# Fitting a nanobody to MepB

How can a binder cover exposed hydrophobic side chains while accommodating the polar and charged groups around them? That was the problem at this site on MepB, a protein from the Terrabacteria group. Leucine, valine and proline lay alongside tyrosines, lysines and asparagines, on a surface built from helix, strand and loop. Nothing here rests on binding measurements: every structure and every effect is a prediction.

Target sequence, possibly a single domain: MKSINIIKLVFPDFEVIQYDNQNDLYEGFVFVSNSFKYRSRLAKKTPKKEGYFVTFWEKIDGINHPYNKEDTCDYFIILVIDEENKGYFKIPKKDLIEKGIVKSETQKGKMGMRVYPSWNLGLLNKEASKTQKWQLEYFYNL

Starting nanobody: QVQLQESGGGLVQAGGSLRLSCAASGSTFGIDIMGWYRQAPGKQREFVAISQGPFINYAGSVKGRFTISRDNAKNTVYLQMNSLEPEDTAVYYCNVLLKLQQYWGQGTQVTVSA

Predicted complex (target, then binder):
């Protein structure tokens, strides 16, 4: 798993507590570092659209569901590796609830999302540009 | 491409304090991740502290006693070590992670006497 070796460089004290087998393509796993719990995914480049795509869902009784506010992770990590360009988003669960990505009483949640790192310059899609603006508040270069 | 120079090591009595410094030079553009590791004789190098922007993390054995800080204008990272114990005796290494490549300093000896 490529992402786990990179995460260890940033969180050297990490302990993996779970692998998300249903998200194998996106290298899903959960780790603890410094008493915080993180859910990690590796985003994927898609040839016909700007940015990168990542899935965030769990399977319950054979059915895929968005993660909900009762999820125990404190942070969601979205790693992006694209040749020379590398970085990650570290987003508190609370903020993902506010953005409607994590399910709550007022939000349906989402099965995945697109992310736009700092190197995605001059986005042509208006929705993509709006999304990048808030996402960059959580972005760290590697 | 990145050169790291540690300073501030030495001999100190148990319960004492030391402050380590590490200055980065060379191709330093884009450095965001700086940290400290240590290696005692006969042991593997172990993680001590890491800083990336406002994100700070410590090894459990030093949490509450050691503080990492930075002066970005000087490309310098510090390690304030308080309440030192003989078990903290080690060579302390400055570390920078840039484009997934780790850069290391030469190390500075810290010796804590009983």
């Amino acid at each position: 798993m490529k992402s786990i070796n990179i995460i260890k460089l940033v969180f050297p004290d990490f302990e993996v507590i779970q692998y998300d087998n249903q998200n194998d393509l996106y290298e899903g796993f959960v780790f603890v570092s410094n008493s915080f719990k993180y859910r990690s995914r590796l985003a994927k480049k898609t040839p016909k659209k700007e940015g990168y795509f990542v899935t965030f869902w769990e399977k319950i009784d054979g059915i895929n569901h968005p993660y909900n506010k009762e999820d125990t992770c404190d942070y969601f990590i979205i790693l992006v590796i694209d040749e020379e360009n590398k970085g990650y988003f570290k987003i508190p669960k609370k903020d993902l609830i506010e953005k409607g990505i994590v399910k709550s009483e007022t939000q349906k949640g989402k099965m995945g999302m697109r992310v736009y790192p700092s190197w995605n310059l001059g986005l042509l899609n208006k929705e993509a540009s709006k999304t990048q603006k808030w996402q960059l508040e959580y972005f760290y270069n590697l | 491409q990145v050169q790291l120079q540690e300073s501030g090591g030495g001999l100190v009595q148990a319960g004492g304090s030391l402050r380590l410094s590490c200055a980065a030079s060379g191709s330093t553009f884009g450095i965001d991740i700086m940290g400290w590791y240590r290696q005692a004789p006969g042991k593997q190098r172990e993680f001590v502290a890491i800083s990336q922007g406002p994100f700070i993390n410590y090894a459990g054995s030093v949490k509450g006693r050691f503080t990492i800080s930075r002066d970005n204008a000087k490309n310098t990272v510090y390690l304030q070590m308080n309440s030192l114990e003989p078990e903290d005796t080690a060579v302390y290494y400055c570390n920078v992670l840039l484009k997934l490549q780790q850069y290391w300093g030469q190390g500075t000896q810290v010796t804590v006497s009983a």

Residues are numbered sequentially along each chain, without an antibody numbering scheme. In each round, a script edited the incumbent, meaning the best design so far, and the variant was compared with it. All edits were to the binder.

## 1. I50V

I50V, in CDR2, was predicted to weaken binding greatly. The isoleucine had packed against target P12, and with valine no reliable pose emerged. Valine is similarly branched but one carbon shorter, so the lost reach may have mattered. The starting design remained the incumbent.

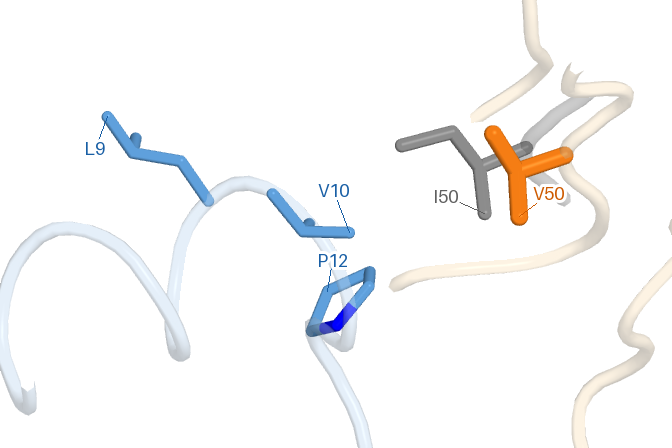
I50V near target L9, V10 and P12, with the old side chain gray, the new one orange and target residues blue. Throughout, dashed lines are the polar contacts of just the one model drawn; only those that persist from model to model count as bonds in the text.

## 2. L100D

Predicted affinity decreased sharply with L100D in CDR3. The leucine had rested against target I6, K86 and L142, whereas the aspartate variant could not be placed with confidence. Despite the nearby lysine, a short, charged side chain was probably a poor substitute among these hydrocarbon surfaces. The edit was dropped.

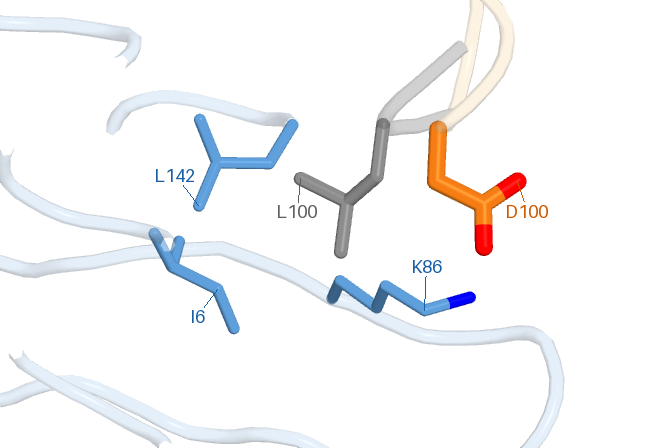
L100D laid onto the earlier pose, beside target I6, K86 and L142.

## 3. I56L

The CDR2 edit I56L left predicted binding about the same. Isoleucine had made no lasting target contact, and leucine only grazed target N34. Elsewhere, binder D32 gained hydrogen bonding to target N141, including its backbone, and binder I33 packed against target V10. These additions brought no clear benefit, and the incumbent stayed.

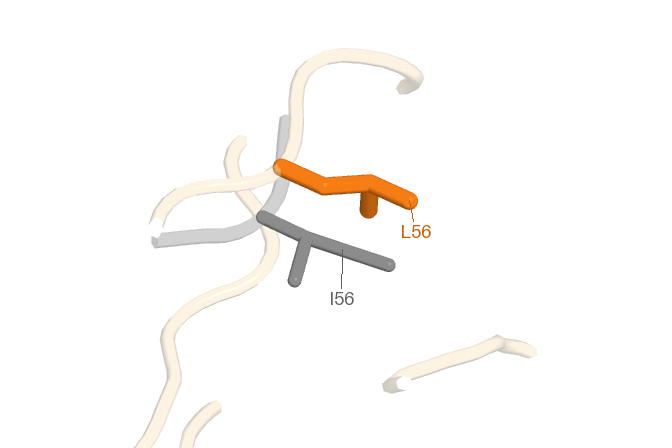
I56L, with no target residue close enough to be drawn.

## 4. P54K

P54K, also in CDR2, outperformed the incumbent in silico. Proline had packed against target Y140, while lysine made no persistent target contact, so this position's contacts did not explain the gain. Removing proline's backbone constraint may have let the loop settle differently. The variant became the incumbent.

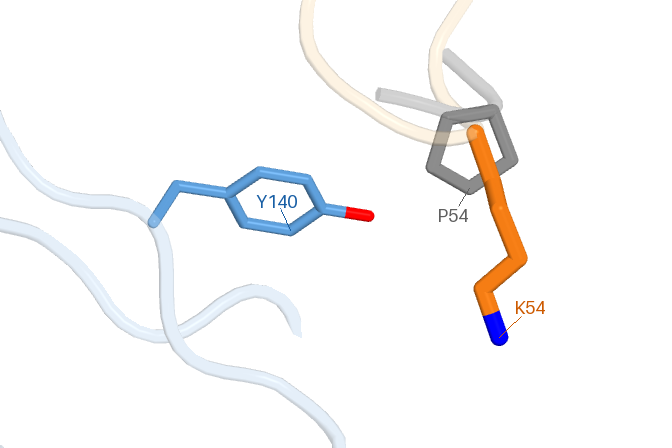
P54K beside target Y140.

## 5. I50V

Tried again with K54 in place, I50V was expected to give a much weaker binder. In this incumbent, I50 lay against target V10 as well as P12, and shortening it again left no dependable pose. The repeat supported the inference that this hydrophobic contact needed isoleucine's length. I50 was retained.

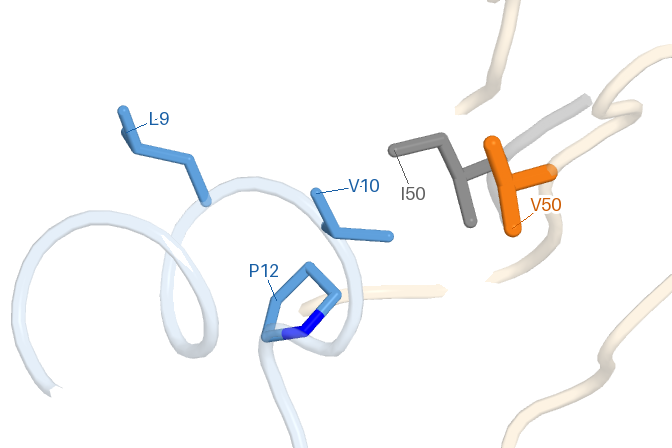
I50V near target L9, V10 and P12.

## 6. L100Y

The L100Y variant was predicted to bind far more weakly. Leucine's packing against target I6, K86 and L142 gave way to an uncertain placement of the binder. Tyrosine offers plenty of nonpolar surface, but its rigid, hydroxyl-tipped ring may have fitted poorly where a branched aliphatic group had sat. The edit was discarded.

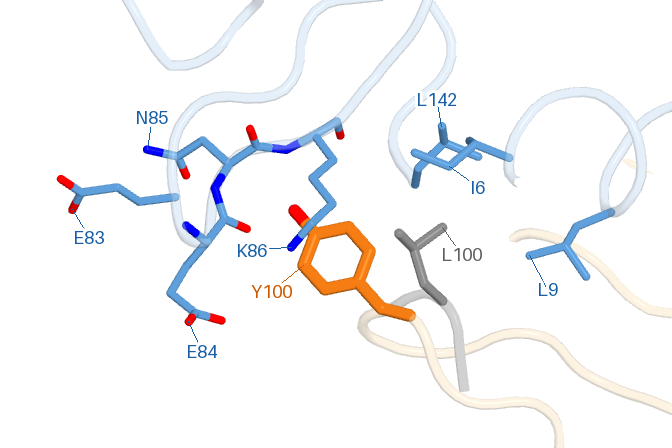
L100Y laid onto the earlier pose, among target I6, L9, E83, E84, N85, K86 and L142.

## 7. F55Y

F55Y, in CDR2, underperformed badly in silico. The incumbent's phenylalanine packed against target V10, F11, K90 and Y140; tyrosine kept only K90 and Y140. Binder Q52 also lost its hydrogen bond to the backbone of target N141. The added hydroxyl may have been hard to accommodate, shifting the ring and its neighbours. F55 stayed.

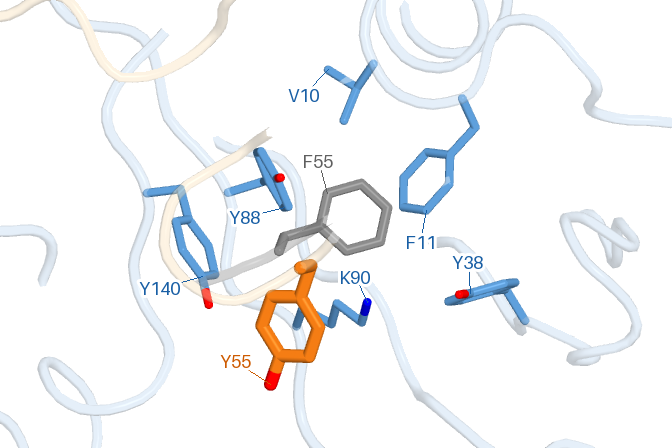
F55Y among target V10, F11, Y38, Y88, K90 and Y140.

## 8. Y58W+L100N

Together, Y58W+L100N were predicted to weaken binding severely. In CDR2, Y58 had only brushed target D13 and N34, while L100 had packed against target I6, K86 and L142. The variant had no trustworthy pose. Losing leucine's hydrophobic packing was a plausible cause, but the larger tryptophan could also have contributed. Neither edit was kept.

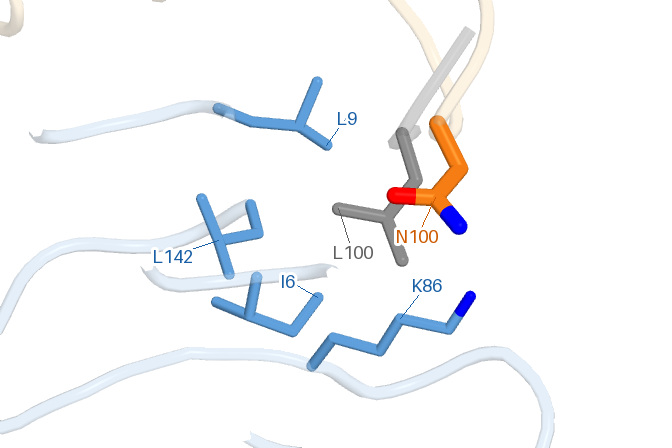
L100N near target I6, L9, K86 and L142.

## 9. Q102M

With Q102M in CDR3, predicted affinity decreased steeply. Methionine packed against target L9 just as glutamine had, and binder D32 gained a hydrogen bond to the backbone of target N141. These contacts offered no explanation for the loss, although a more hydrophobic partner might have seemed natural for a leucine. Q102 was retained.

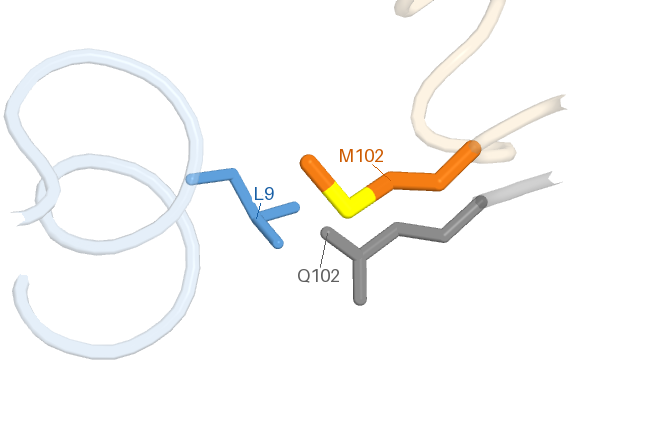
Q102M beside target L9.

## 10. Q52N+L98A

Q52N+L98A was expected to make a far weaker binder. In CDR2, Q52 had packed against target Y88 and Y140 and hydrogen-bonded to Y88 and the N141 backbone. The variant adopted another pose, with N52 against target L9. Position 98, in CDR3, had no stable target contact before or after. The shorter amide may have fallen short of its partners, though L98A could have altered its own loop. Both edits were dropped.

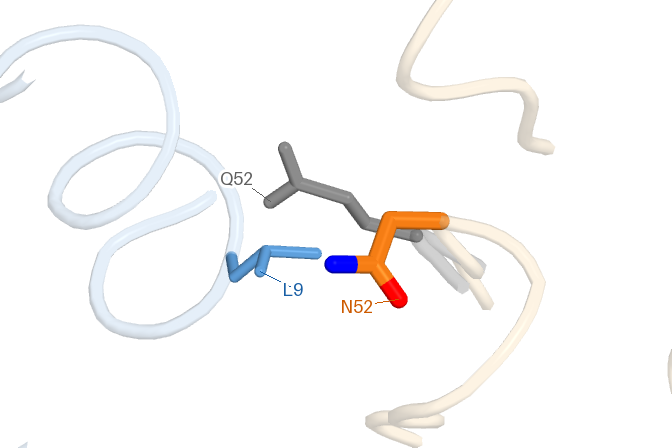
Q52N near target L9, with the old binder laid onto the new pose.

## 11. L97F

The CDR3 edit L97F was predicted to weaken binding substantially. Leucine had packed against target L9, but phenylalanine yielded no convincing pose. Since both are hydrophobic, the ring's bulk or flat shape was the likelier difficulty. The incumbent was unchanged.

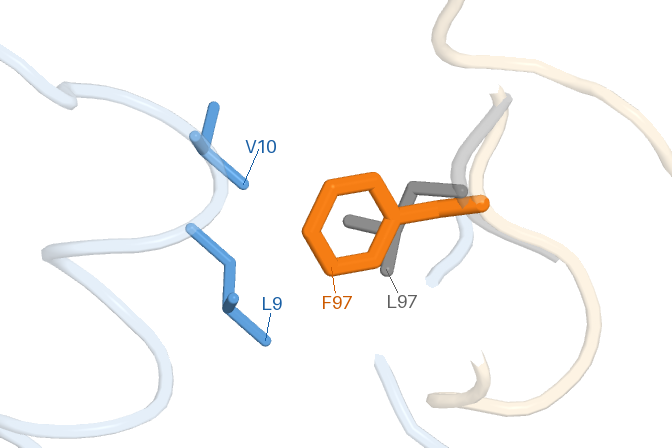
L97F laid onto the earlier pose, near target L9 and V10.

## 12. L100D

L100D, now on the K54 background, underperformed in silico. The binder took a different pose: in place of leucine's packing against target I6, K86 and L142, aspartate hydrogen-bonded to the backbone of target M1 and lay against I4. This again suggested that aspartate was ill suited to leucine's original surroundings. The edit was not adopted.

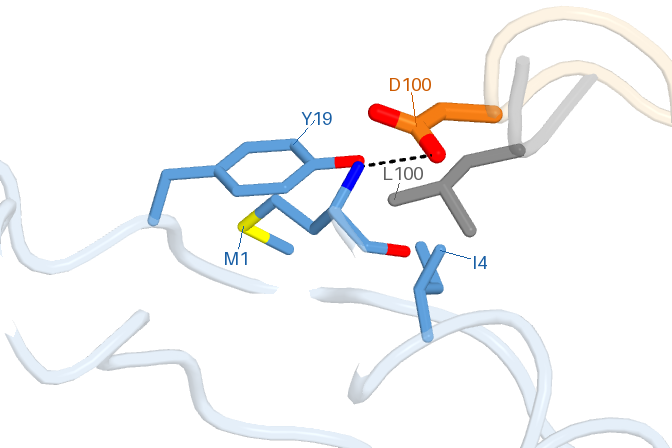
L100D near target M1, I4 and Y19, with the old binder laid onto the new pose.

## 13. F55L+L100E

Predicted affinity was essentially unchanged by F55L+L100E. The pose, however, differed. Position 55 traded target V10, F11, K90 and Y140 for L9. Position 100 left target I6, K86 and L142 to pack against M1 and I4 and hydrogen-bond to the M1 backbone. A comparable result in another pose did not show that either edit suited the original interface, and the incumbent stood.

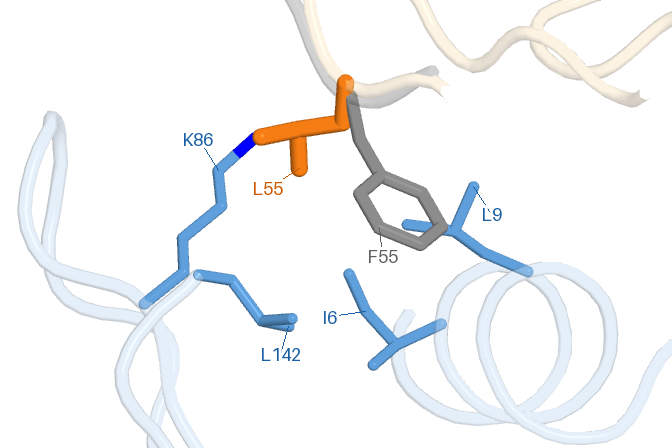
F55L with target I6, L9, K86 and L142, the old binder laid onto the new pose.

## 14. F55N

F55N performed about as well as the incumbent in silico. Asparagine gave up packing against target V10 and F11, kept K90 and Y140, and added hydrogen bonds to target Y88 and K90. Binder N57 meanwhile lost its hydrogen bonds to target D13 and N34. The new polar contacts may have offset the losses, so a ring appeared dispensable here. With no gain, F55 stayed.

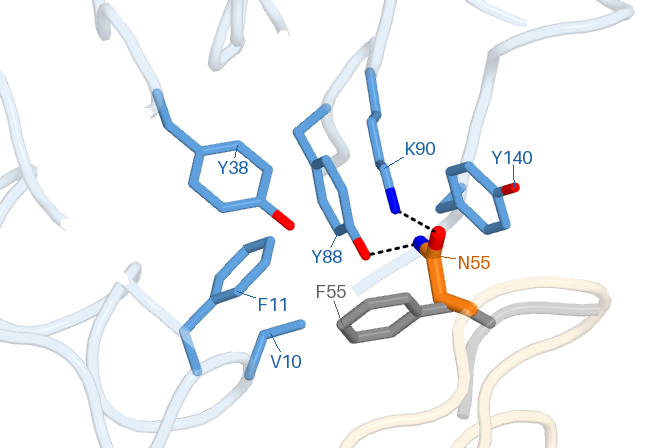
F55N among target V10, F11, Y38, Y88, K90 and Y140.

## 15. D32N+Q52H

D32N+Q52H was predicted to strengthen binding. In CDR1, D32 had only skimmed target N141, whereas N32 hydrogen-bonded to its backbone. H52 preserved glutamine's packing against target Y88 and Y140 and its hydrogen bonds to Y88 and the N141 backbone. Binder L100 gained contact with target L9, while binder I50 and N57 lost packing against target V10 and N34, respectively.

A neutral amide may have suited the target backbone, and histidine's ring the tyrosines, but neither edit was tested alone. Both entered the incumbent.

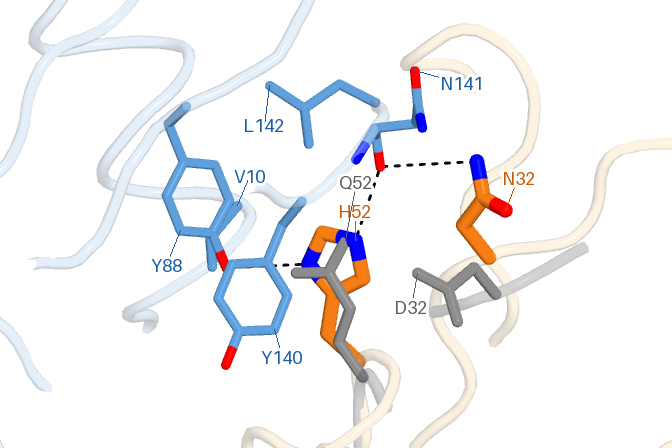
D32N+Q52H near target V10, Y88, Y140, N141 and L142.

## 16. I33V

The I33V variant, edited in CDR1, was predicted to bind more tightly. Isoleucine had lightly touched target V10 and L142, and valine grazed only L142. Binder I50 regained its packing against target V10, while binder N57 lost a hydrogen bond to target S33. Trimming this side chain may have let its neighbours fit better. The edit was kept.

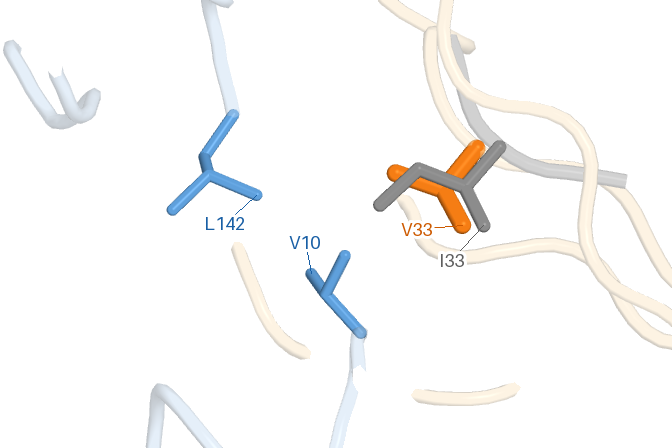
I33V beside target V10 and L142.

## The resulting design

The best design carried D32N+I33V+Q52H+P54K. It was expected to be a much stronger binder than the starting nanobody, and its interface was modelled with confidence.

Final sequence: QVQLQESGGGLVQAGGSLRLSCAASGSTFGINVMGWYRQAPGKQREFVAISHGKFINYAGSVKGRFTISRDNAKNTVYLQMNSLEPEDTAVYYCNVLLKLQQYWGQGTQVTVSA

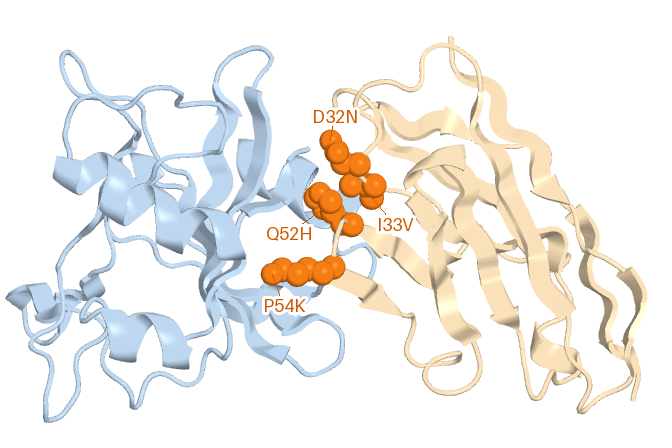
The whole final complex, with the target pale blue, the binder pale orange and side chains that differ from the start as orange spheres.

## What MepB wants from a binder

The predictions favored closely fitted aliphatic side chains along the target's helix and adjoining loop. Binder I50 covered target V10 and P12, L97 met target L9, and L100 lay against target I6, L9, K86 and L142. Binder Q102 also met target L9 and was preferred to methionine. Framework F47 packed against target P12 and D13, though it was never varied.

Near target Y88, Y140 and N141, the favored chemistry combined packing with hydrogen bonding. Binder H52 supplied both, accompanied by N32, which packed against target N141 in the final model. Position 55 accepted phenylalanine for broad packing or asparagine for polar contacts. Binder N57 hydrogen-bonded to target D13 and N34, and the backbone of binder Y58 to target N34. Binder K54 and V33 were favored despite little direct contact.

The predictions argued against valine at binder position 50, tyrosine at 55, phenylalanine at 97, methionine at 102, and aspartate or tyrosine at 100. Asparagine at 52 or 100 was suspect, though tried only in paired edits. Above all, they favored preserving the shape of the hydrophobic contacts: even seemingly conservative replacements could be costly.